Client: The target is the SCP2 domain of rat hydroxysteroid dehydrogenase-like protein 2: GAVEETFRIVKDSLSDEVVRATQAVYQFELSGEDGGTWFLDLKSKGGKVGHGEPSDRADVVMSMATEDFVKMFSGKLKPTMAFMSGKLKIKGNIALAIKLEKLMTHMN

The starting antibody Fv, numbered sequentially along each chain, is: VH: EVQLVESGGGLVQPGGSLRLSCAASGFFFFLYLMNWVRQAPGKGLEWVSWINPIGNTIYYADSVKGRFTISRDNAKNSLSLQMNSLRDEDTAVYYCARSNPFLGNRALRVWGQGTTVTVSS VL: DIQMTQSPSSVSASVGDRVTITCRASQGISKNLAWYQQKPGKAPKFLIYAASTLKSGVPSRFSGSGSGTDFTLTISSLQPEDFATYYCLQYYSNLATFGGGTKVEIK

In silico complex, binder last:
């Protein structure tokens, strides 16, 4: 589905530069079709993306509906608006969620 | 199977207009940045334009700016190129191509077969 | 615009030869460079992105290297199916640009 394809796009976009700039492990808890737990490891060498929990403990857990996640990735939903409206819930280091937003905004 | 299929090519007089279409299938079209690339007979590849996933960021090569308009319809999985004020030098095979939406990763990864535009008196 | 200067414009080679093709960017583009193979009458075929990362399924005789302004595509042992025209593409700037192409011909 669209969530899986989104994470494939992210995987194809990993680089040592992005890993060095970020140094964090992200966990996504997505509710709805094609949802579940996904991780983005921007701390390990080369970076990693996958379905399930990260091997290292996540620095931030981001929770939202799959529909909203896909809109956020494609640029239809700004991450700050998702957070302010309650569509995106964040546990852990909020500064790292802001860092991820900047990476996504810079790329779109 | 991921596919891009161009259509709408043909013969047109200088100063004329033509609209090209690219039908996408086998992937979630709305997640990707889309491009047009052309190749004049016997010449190299020339990038023409790209459009971001939601359609609000667009770039054109200087050679076509002001004459060509790229657009997309994510509900129909289609990419379009409206070509106005056509010139002889616009004669080419036109390809649509898919790239990932990120700045550092916009290589043209998937290509259509192309559609031929001939601008001639 | 970032200009891509590709050389040589053509090379004559035999099956088994090592072929090296270069692209030079008019300014630094980090590793934002791709390589394509094109045969007459066909769409370009995607080979390499990020200067050196092979697309899945591309034979290991193809390799790419470089960063900044100077990039190479190497075919370690030319095969009959490798006779084609090769293009580099920079995607560092919003205005992507191709190199002029290198035709690899049978000697």
């Amino acid at each position: 589905g669209a969530v899986e394809e989104t994470f494939r796009i992210v995987k194809d976009s990993l680089s040592d530069e992005v890993v060095r700039a970020t140094q964090a492990v992200y966990q996504f808890e997505l509710s709805g079709e094609d949802g579940g737990t996904w991780f983005l490891d921007l701390k390990s060498k080369g970076g990693k993306v996958g379905h399930g929990e990260p091997s290292d403990r996540a620095d931030v857990v981001m929770s939202m509906a799959t529909e909203d996640f896909v809109k956020m990735f494609s640029g239809k939903l700004k991450p700050t608006m998702a957070f302010m409206s309650g569509k995106l819930k964040i546990k852990g280091n909020i500064a790292l969620a802001i860092k991820l937003e900047k990476l996504m905004t810079h790329m779109n | 199977e991921v596919q891009l299929v161009e259509s709408g090519g043909g013969l047109v007089q200088p100063g004329g207009s033509l609209r090209l279409s690219c039908a996408a299938s086998g992937f979630f079209f709305f997640l990707y940045l889309m491009n047009w690339v052309r190749q004049a007979p016997g010449k190299g590849l020339e990038w023409v334009s790209w459009i971001n996933p939601i359609g609000n960021t667009i770039y054109y090569a200087d050679s076509v700016k002001g004459r060509f308009t790229i657009s997309r319809d994510n509900a129909k999985n289609s990419l379009s190129l409206q070509m106005n004020s056509l010139r002889d030098e616009d004669t080419a095979v036109y390809y649509c191509a898919r790239s990932n939406p990120f700045l550092g990763n916009r290589a043209l990864r998937v290509w259509g077969q192309g559609t031929t535009v001939t601008v001639s008196s | 615009d970032i200009q891509m200067t590709q050389s040589p414009s053509s090379v004559s080679a035999s099956v088994g030869d090592r072929v090296t093709i270069t692209c030079r960017a008019s300014q630094g583009i980090s590793k934002n460079l791709a390589w394509y193979q094109q045969k007459p009458g066909k769409a370009p075929k995607f080979l390499i992105y990020a200067a050196s990362t092979l697309k899945s399924g591309v034979p290991s005789r193809f390799s790419g290297s470089g960063s900044g302004t100077d990039f190479t595509l190497t075919i370690s042992s030319l095969q009959p199916e490798d006779f084609a025209t090769y293009y580099c593409l920079q995607y560092y700037s919003n205005l992507a640009t191709f190199g002029g192409g290198t035709k690899v011909e049978i000697k």

Consultant: Every verdict on binding rests on predicted structures, so both structures and outcomes are computed, not measured.

Client: What does the first trial, heavy-chain L31T/Y32M/F102V, do?

Consultant: Predicted affinity decreases sharply. In the parent, heavy-chain Leu31 and Phe102 cover target Ile9 and Phe73, while heavy-chain Tyr32 hydrogen-bonds to target Glu5. The variant has no reliable placement, plausibly from losing both hydrophobic bulk and that bond.

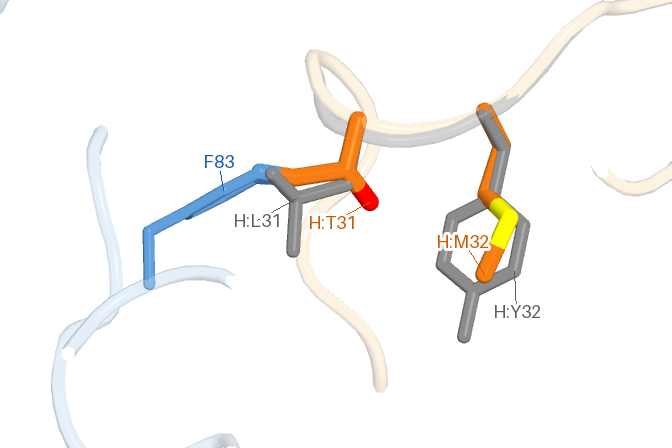
Heavy-chain L31T/Y32M near target Phe83, with the parent overlaid on the new pose: old side chains gray, new orange, target blue. These views use one predicted model apiece and draw its polar contacts as dashes; a bond that most other predictions lack is treated as absent in the text.

Client: And heavy-chain F28K/Y32L/N105R?

Consultant: The modelled interface deteriorates. Heavy-chain Lys28 keeps the old contacts and Arg105 still reaches target Ser13. Heavy-chain Leu32, lacking tyrosine's hydroxyl, loses target Glu5, which is the likeliest cost.

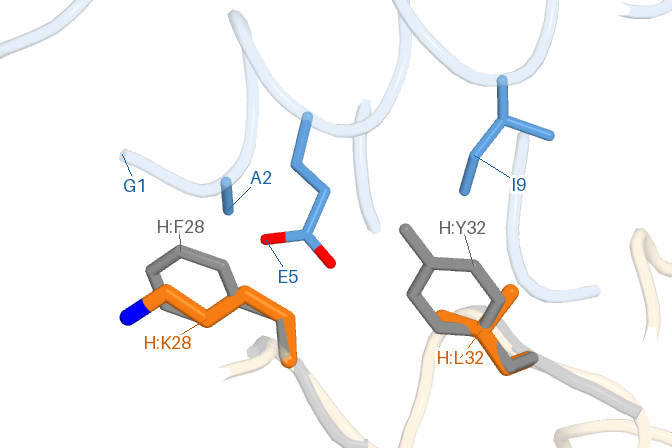
Heavy-chain F28K/Y32L with target Gly1, Ala2, Glu5 and Ile9.

Client: What about heavy-chain F27N/N100Y/F102L?

Consultant: It is predicted to be tolerated. Heavy-chain Tyr100 adds a hydrogen bond to target Asp12, while heavy-chain Asn27 sits clear. Heavy-chain Leu102 retains target Ile9 and Phe73, suggesting that a ring is not essential there.

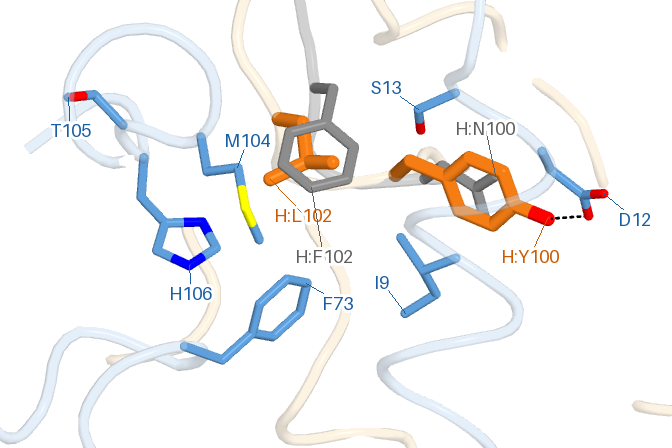
Heavy-chain N100Y/F102L with target Ile9, Asp12, Phe73 and Met104.

Client: Heavy-chain F30T/P101F/F102Y with light-chain S30K?

Consultant: Predicted affinity holds level. The antibody shifts, taking heavy-chain residues 101 and 102 from target Ile9 toward Thr105. Light-chain Lys30 forms a salt bridge with target Glu17, but gains and losses apparently cancel.

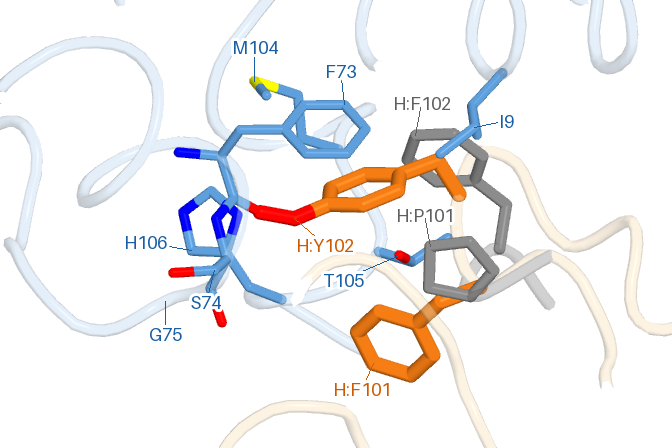
Heavy-chain P101F/F102Y with target Ile9, Phe73, Thr105 and His106.

Client: Heavy-chain F30Y/P53Y/P101Y with light-chain Y49F?

Consultant: Binding is about as likely, by the model. Heavy-chain Tyr30 keeps target Val70, and the other new tyrosines reach target His106. However, heavy-chain residues 101 and 102 leave target Ile9, perhaps offsetting that gain.

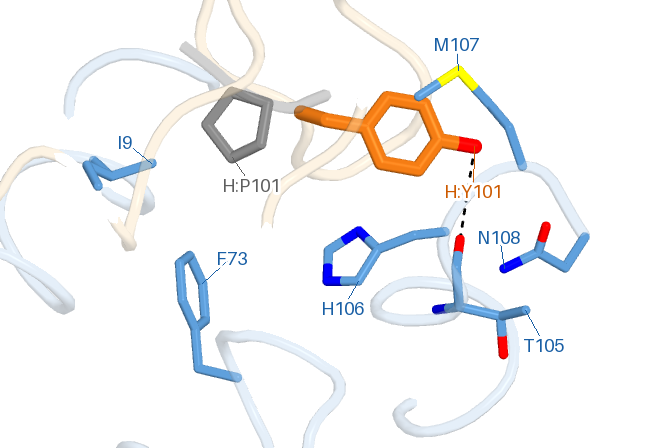
Heavy-chain P101Y with target Ile9, Phe73, His106 and Met107.

Client: How about heavy-chain I54A/N105K with light-chain Y49R?

Consultant: These swaps are predicted to be tolerated. Light-chain Arg49 pairs with the acidic target Asp12, while heavy-chain Lys105 loses asparagine's hydrogen bonds. Heavy-chain Ala54 trades some packing for backbone bonds to target Ser74 and Lys76.

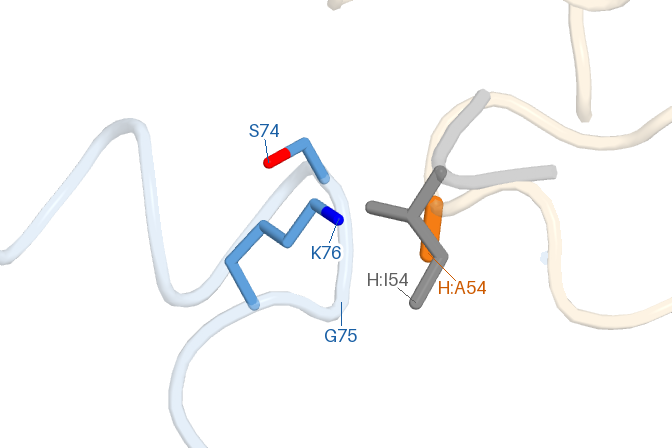
Heavy-chain I54A with target Ser74, Gly75 and Lys76.

Client: Heavy-chain F30E/R109Q with light-chain N32K/L95R?

Consultant: Predicted affinity hardly moves, so the starting design remains the parent. Heavy-chain Glu30 gives up phenylalanine's contact with target Val70, which seems dispensable. The other new residues have no lasting contact.

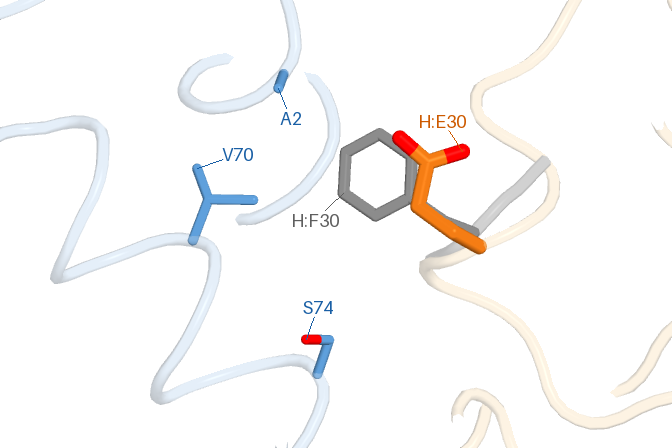
Heavy-chain F30E with target Ala2, Val70 and Ser74.

Client: And heavy-chain F28R/F102W/L103W?

Consultant: The modelled interface improves, and this becomes the parent. Heavy-chain Arg28 adds a salt bridge to target Glu5, and heavy-chain Trp102 keeps target Val10 and Phe73. Heavy-chain residue 103 moves from target His106 and Met107 into a patch including target Leu14, Val18 and Leu103. Charge pairing and hydrophobic burial may both contribute.

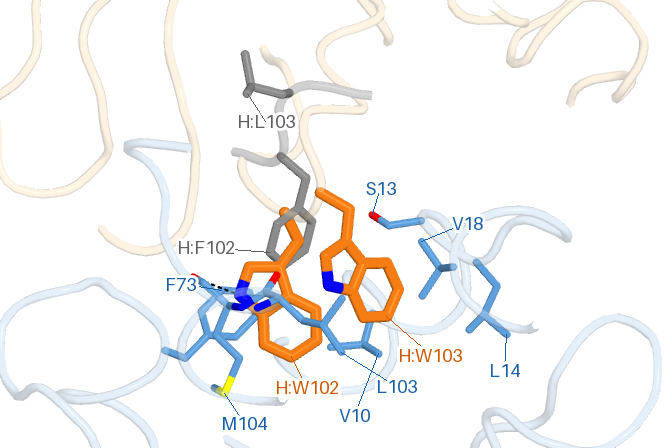
Heavy-chain F102W/L103W with target Val10, Leu14, Val18, Phe73 and Leu103.

Client: What does heavy-chain L31S/P53L/W102S do?

Consultant: It is expected to reduce affinity greatly, and no dependable binding arrangement emerges. Small, polar serines probably cannot replace heavy-chain Leu31 and Trp102 against target Phe73, though the proline swap may also matter.

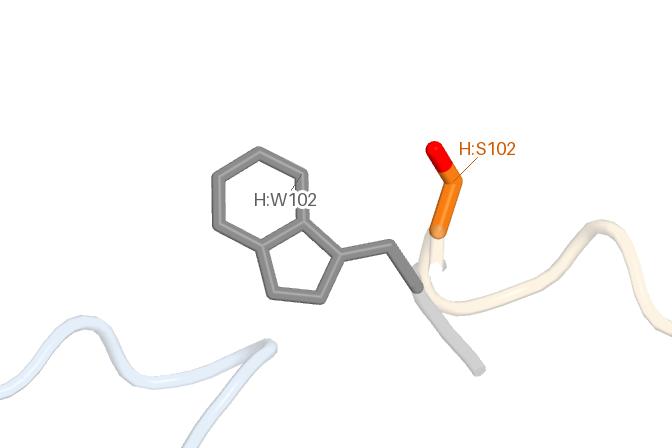
Heavy-chain W102S, with the parent overlaid on the new pose and no target residue near enough to draw.

Client: Heavy-chain R28D/T57R/W103L?

Consultant: Predicted affinity decreases steeply. Heavy-chain Asp28 puts a negative charge beside target Glu5, where the salt bridge was. Repulsion seems the main problem, since heavy-chain Leu103 retains much of the hydrophobic patch and heavy-chain Arg57 gains target Asn108.

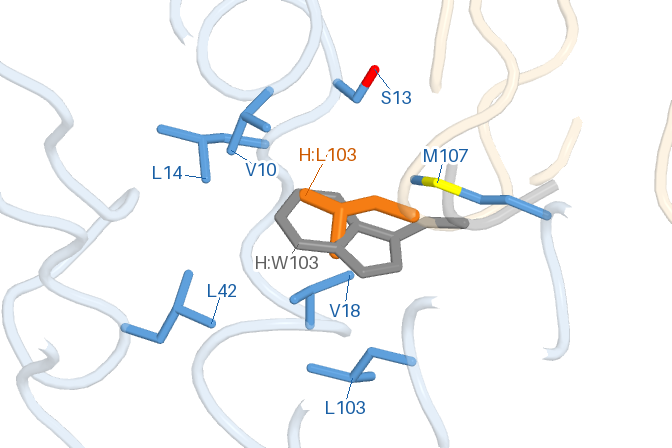
Heavy-chain W103L with target Leu14, Val18, Leu103 and Met107.

Client: And heavy-chain W102K/W103M/N105Q?

Consultant: This is far less likely to bind, by the model, which cannot place it with confidence. Both tryptophans are gone, and burying lysine's charge among target Val10, Phe73 and Met104 would presumably be costly.

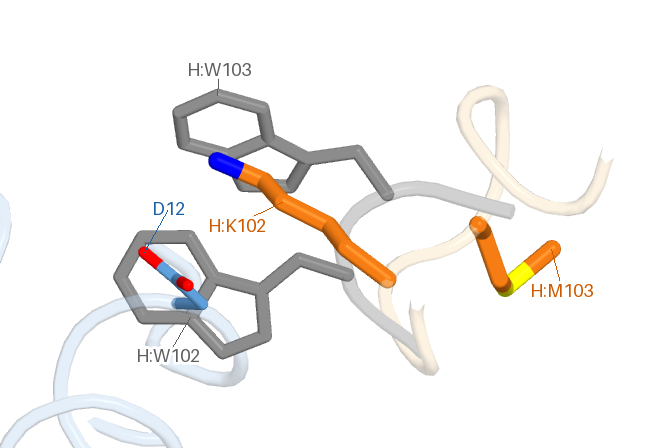
Heavy-chain W102K/W103M near target Asp12, with the parent overlaid on the new pose.

Client: What about heavy-chain R28H/P101T/W103L?

Consultant: The set is predicted to be tolerated. Heavy-chain His28 replaces the salt bridge to target Glu5 with a hydrogen bond, and heavy-chain Thr101 only grazes the surface. Heavy-chain Leu103 still meets target Val18 and Leu103, so tryptophan's bulk appears optional.

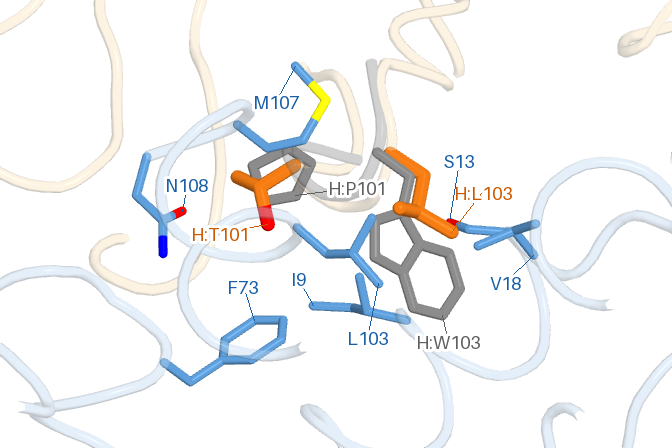
Heavy-chain P101T/W103L with target Val18, Phe73, Leu103 and Met107.

Client: Heavy-chain T57Y/W102I/W103Y?

Consultant: The modelled interface is about as good. Heavy-chain Ile102 keeps target Val10 and Phe73 covered. Heavy-chain Tyr103 leaves tryptophan's patch, but both new tyrosines rest against target Met107, possibly compensating.

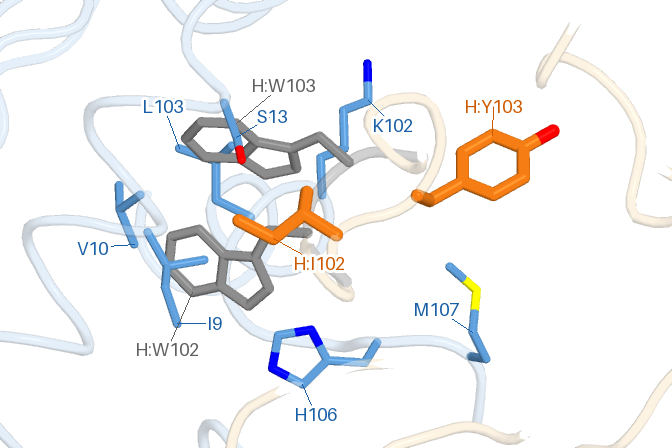
Heavy-chain W102I/W103Y with target Ile9, Val10, Leu103 and Met107.

Client: How does heavy-chain R28V/L31I/P101N fare?

Consultant: It is predicted to be severely damaging. Heavy-chain Ile31 keeps leucine's contacts, but heavy-chain Val28 cannot form a salt bridge with target Glu5, and heavy-chain Asn101 leaves target Phe73. Either loss could contribute.

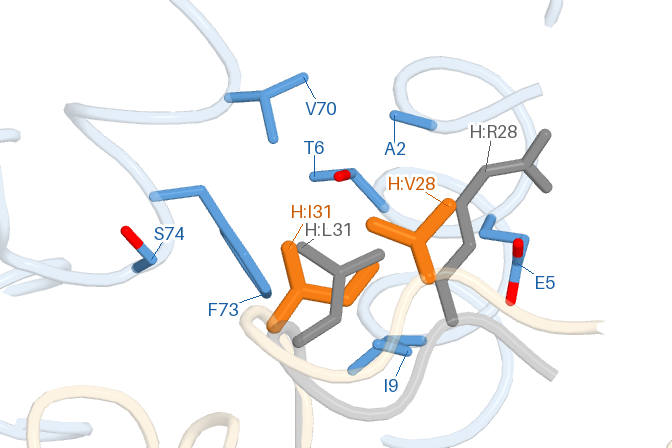
Heavy-chain R28V/L31I with target Ala2, Glu5, Ile9 and Phe73.

Client: Heavy-chain R28H/W103L/N105Q with light-chain K31S?

Consultant: Predicted affinity increases slightly, making this the parent. Heavy-chain His28 hydrogen-bonds to target Glu5, and heavy-chain Leu103 keeps part of tryptophan's patch. Heavy-chain Gln105 touches target Ser13 without the former hydrogen bond, and light-chain Ser31 stays clear. Heavy-chain Pro101 picks up target Met107, but the contacts do not clearly explain the gain.

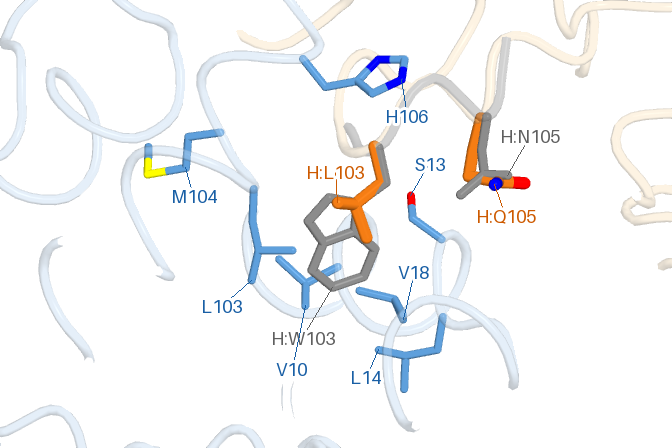
Heavy-chain W103L/N105Q with target Ser13, Val18 and Leu103.

Client: And heavy-chain F27R/H28K/R109Y?

Consultant: The modelled interface deteriorates badly. Heavy-chain Lys28 loses both hydrogen bonds to target Glu5, heavy-chain Tyr109 loses arginine's bond to the target Asp12 backbone, and heavy-chain Arg27 finds no partner. Positive charge alone seems insufficient near target Glu5.

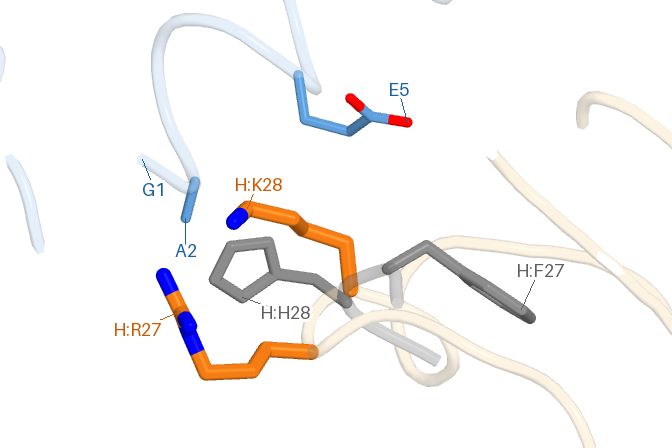
Heavy-chain F27R/H28K with target Gly1, Ala2 and Glu5.

Client: Heavy-chain P101T/W102F/G104S with light-chain A96L?

Consultant: Affinity is expected to stay about the same. Heavy-chain Phe102 preserves tryptophan's packing against target Val10, Phe73 and Met104. Heavy-chain Thr101 and Ser104 add backbone bonds to target Thr105 without evident benefit, and light-chain Leu96 stays outside the interface.

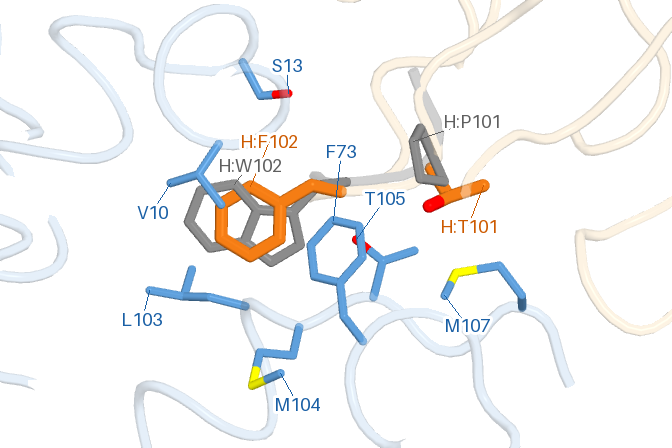
Heavy-chain P101T/W102F with target Val10, Phe73, Met104 and Thr105.

Client: What about heavy-chain N100L/P101T/W102F?

Consultant: It is expected to enhance affinity slightly and becomes the parent. Heavy-chain Leu100 extends asparagine's packing from target Ile9 to Asp12, while heavy-chain Thr101 sits more loosely than proline. Heavy-chain Phe102 adds target Leu100 and a backbone bond to target Ser13. The previous trial shares two swaps, hinting that leucine helps, although other differences prevent isolating it.

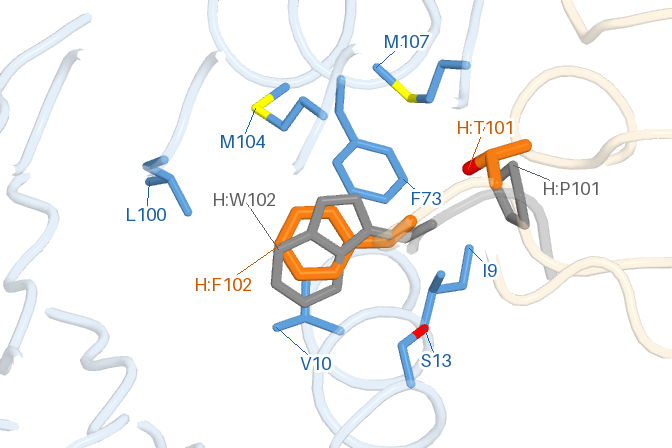
Heavy-chain P101T/W102F with target Ile9, Ser13, Phe73 and Leu100.

Client: Which design is best overall?

Consultant: That one, with predicted affinity far above the start. It carries heavy-chain F28H/N100L/P101T/N105Q and light-chain K31S: VH: EVQLVESGGGLVQPGGSLRLSCAASGFHFFLYLMNWVRQAPGKGLEWVSWINPIGNTIYYADSVKGRFTISRDNAKNSLSLQMNSLRDEDTAVYYCARSLTFLGQRALRVWGQGTTVTVSS VL: DIQMTQSPSSVSASVGDRVTITCRASQGISSNLAWYQQKPGKAPKFLIYAASTLKSGVPSRFSGSGSGTDFTLTISSLQPEDFATYYCLQYYSNLATFGGGTKVEIK

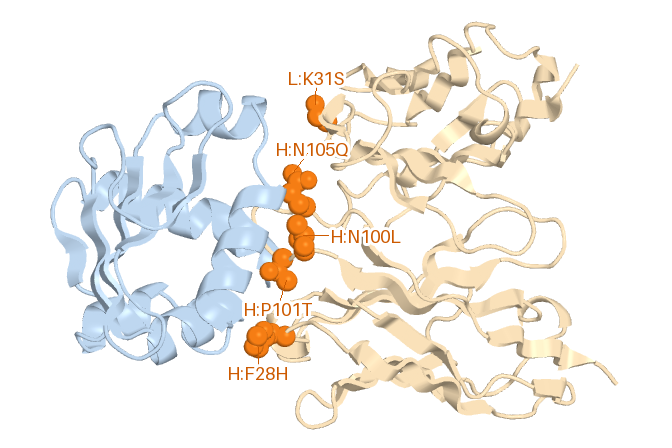
The final complex, target pale blue and antibody pale orange, with side chains that differ from the start as orange spheres.

Client: So what does this target want?

Consultant: The predictions favor a sizeable hydrophobic side chain at heavy-chain 102, against target Val10, Phe73 and Met104, and leucine or tryptophan at heavy-chain 103, against target Val18 and Leu103. The best design also covers target Ile9 with heavy-chain Leu31 and Leu100. Around that core, they favor specific polar partners: heavy-chain His28 or Arg28, plus Tyr32, for target Glu5, and possibly heavy-chain Arg109 for the target Asp12 backbone.

They disfavor small or charged residues at heavy-chain 102, small polar ones at 31, losing the tyrosine at 32, and aspartate, valine or lysine at 28. Because the swaps come in groups, each of these preferences is an inference.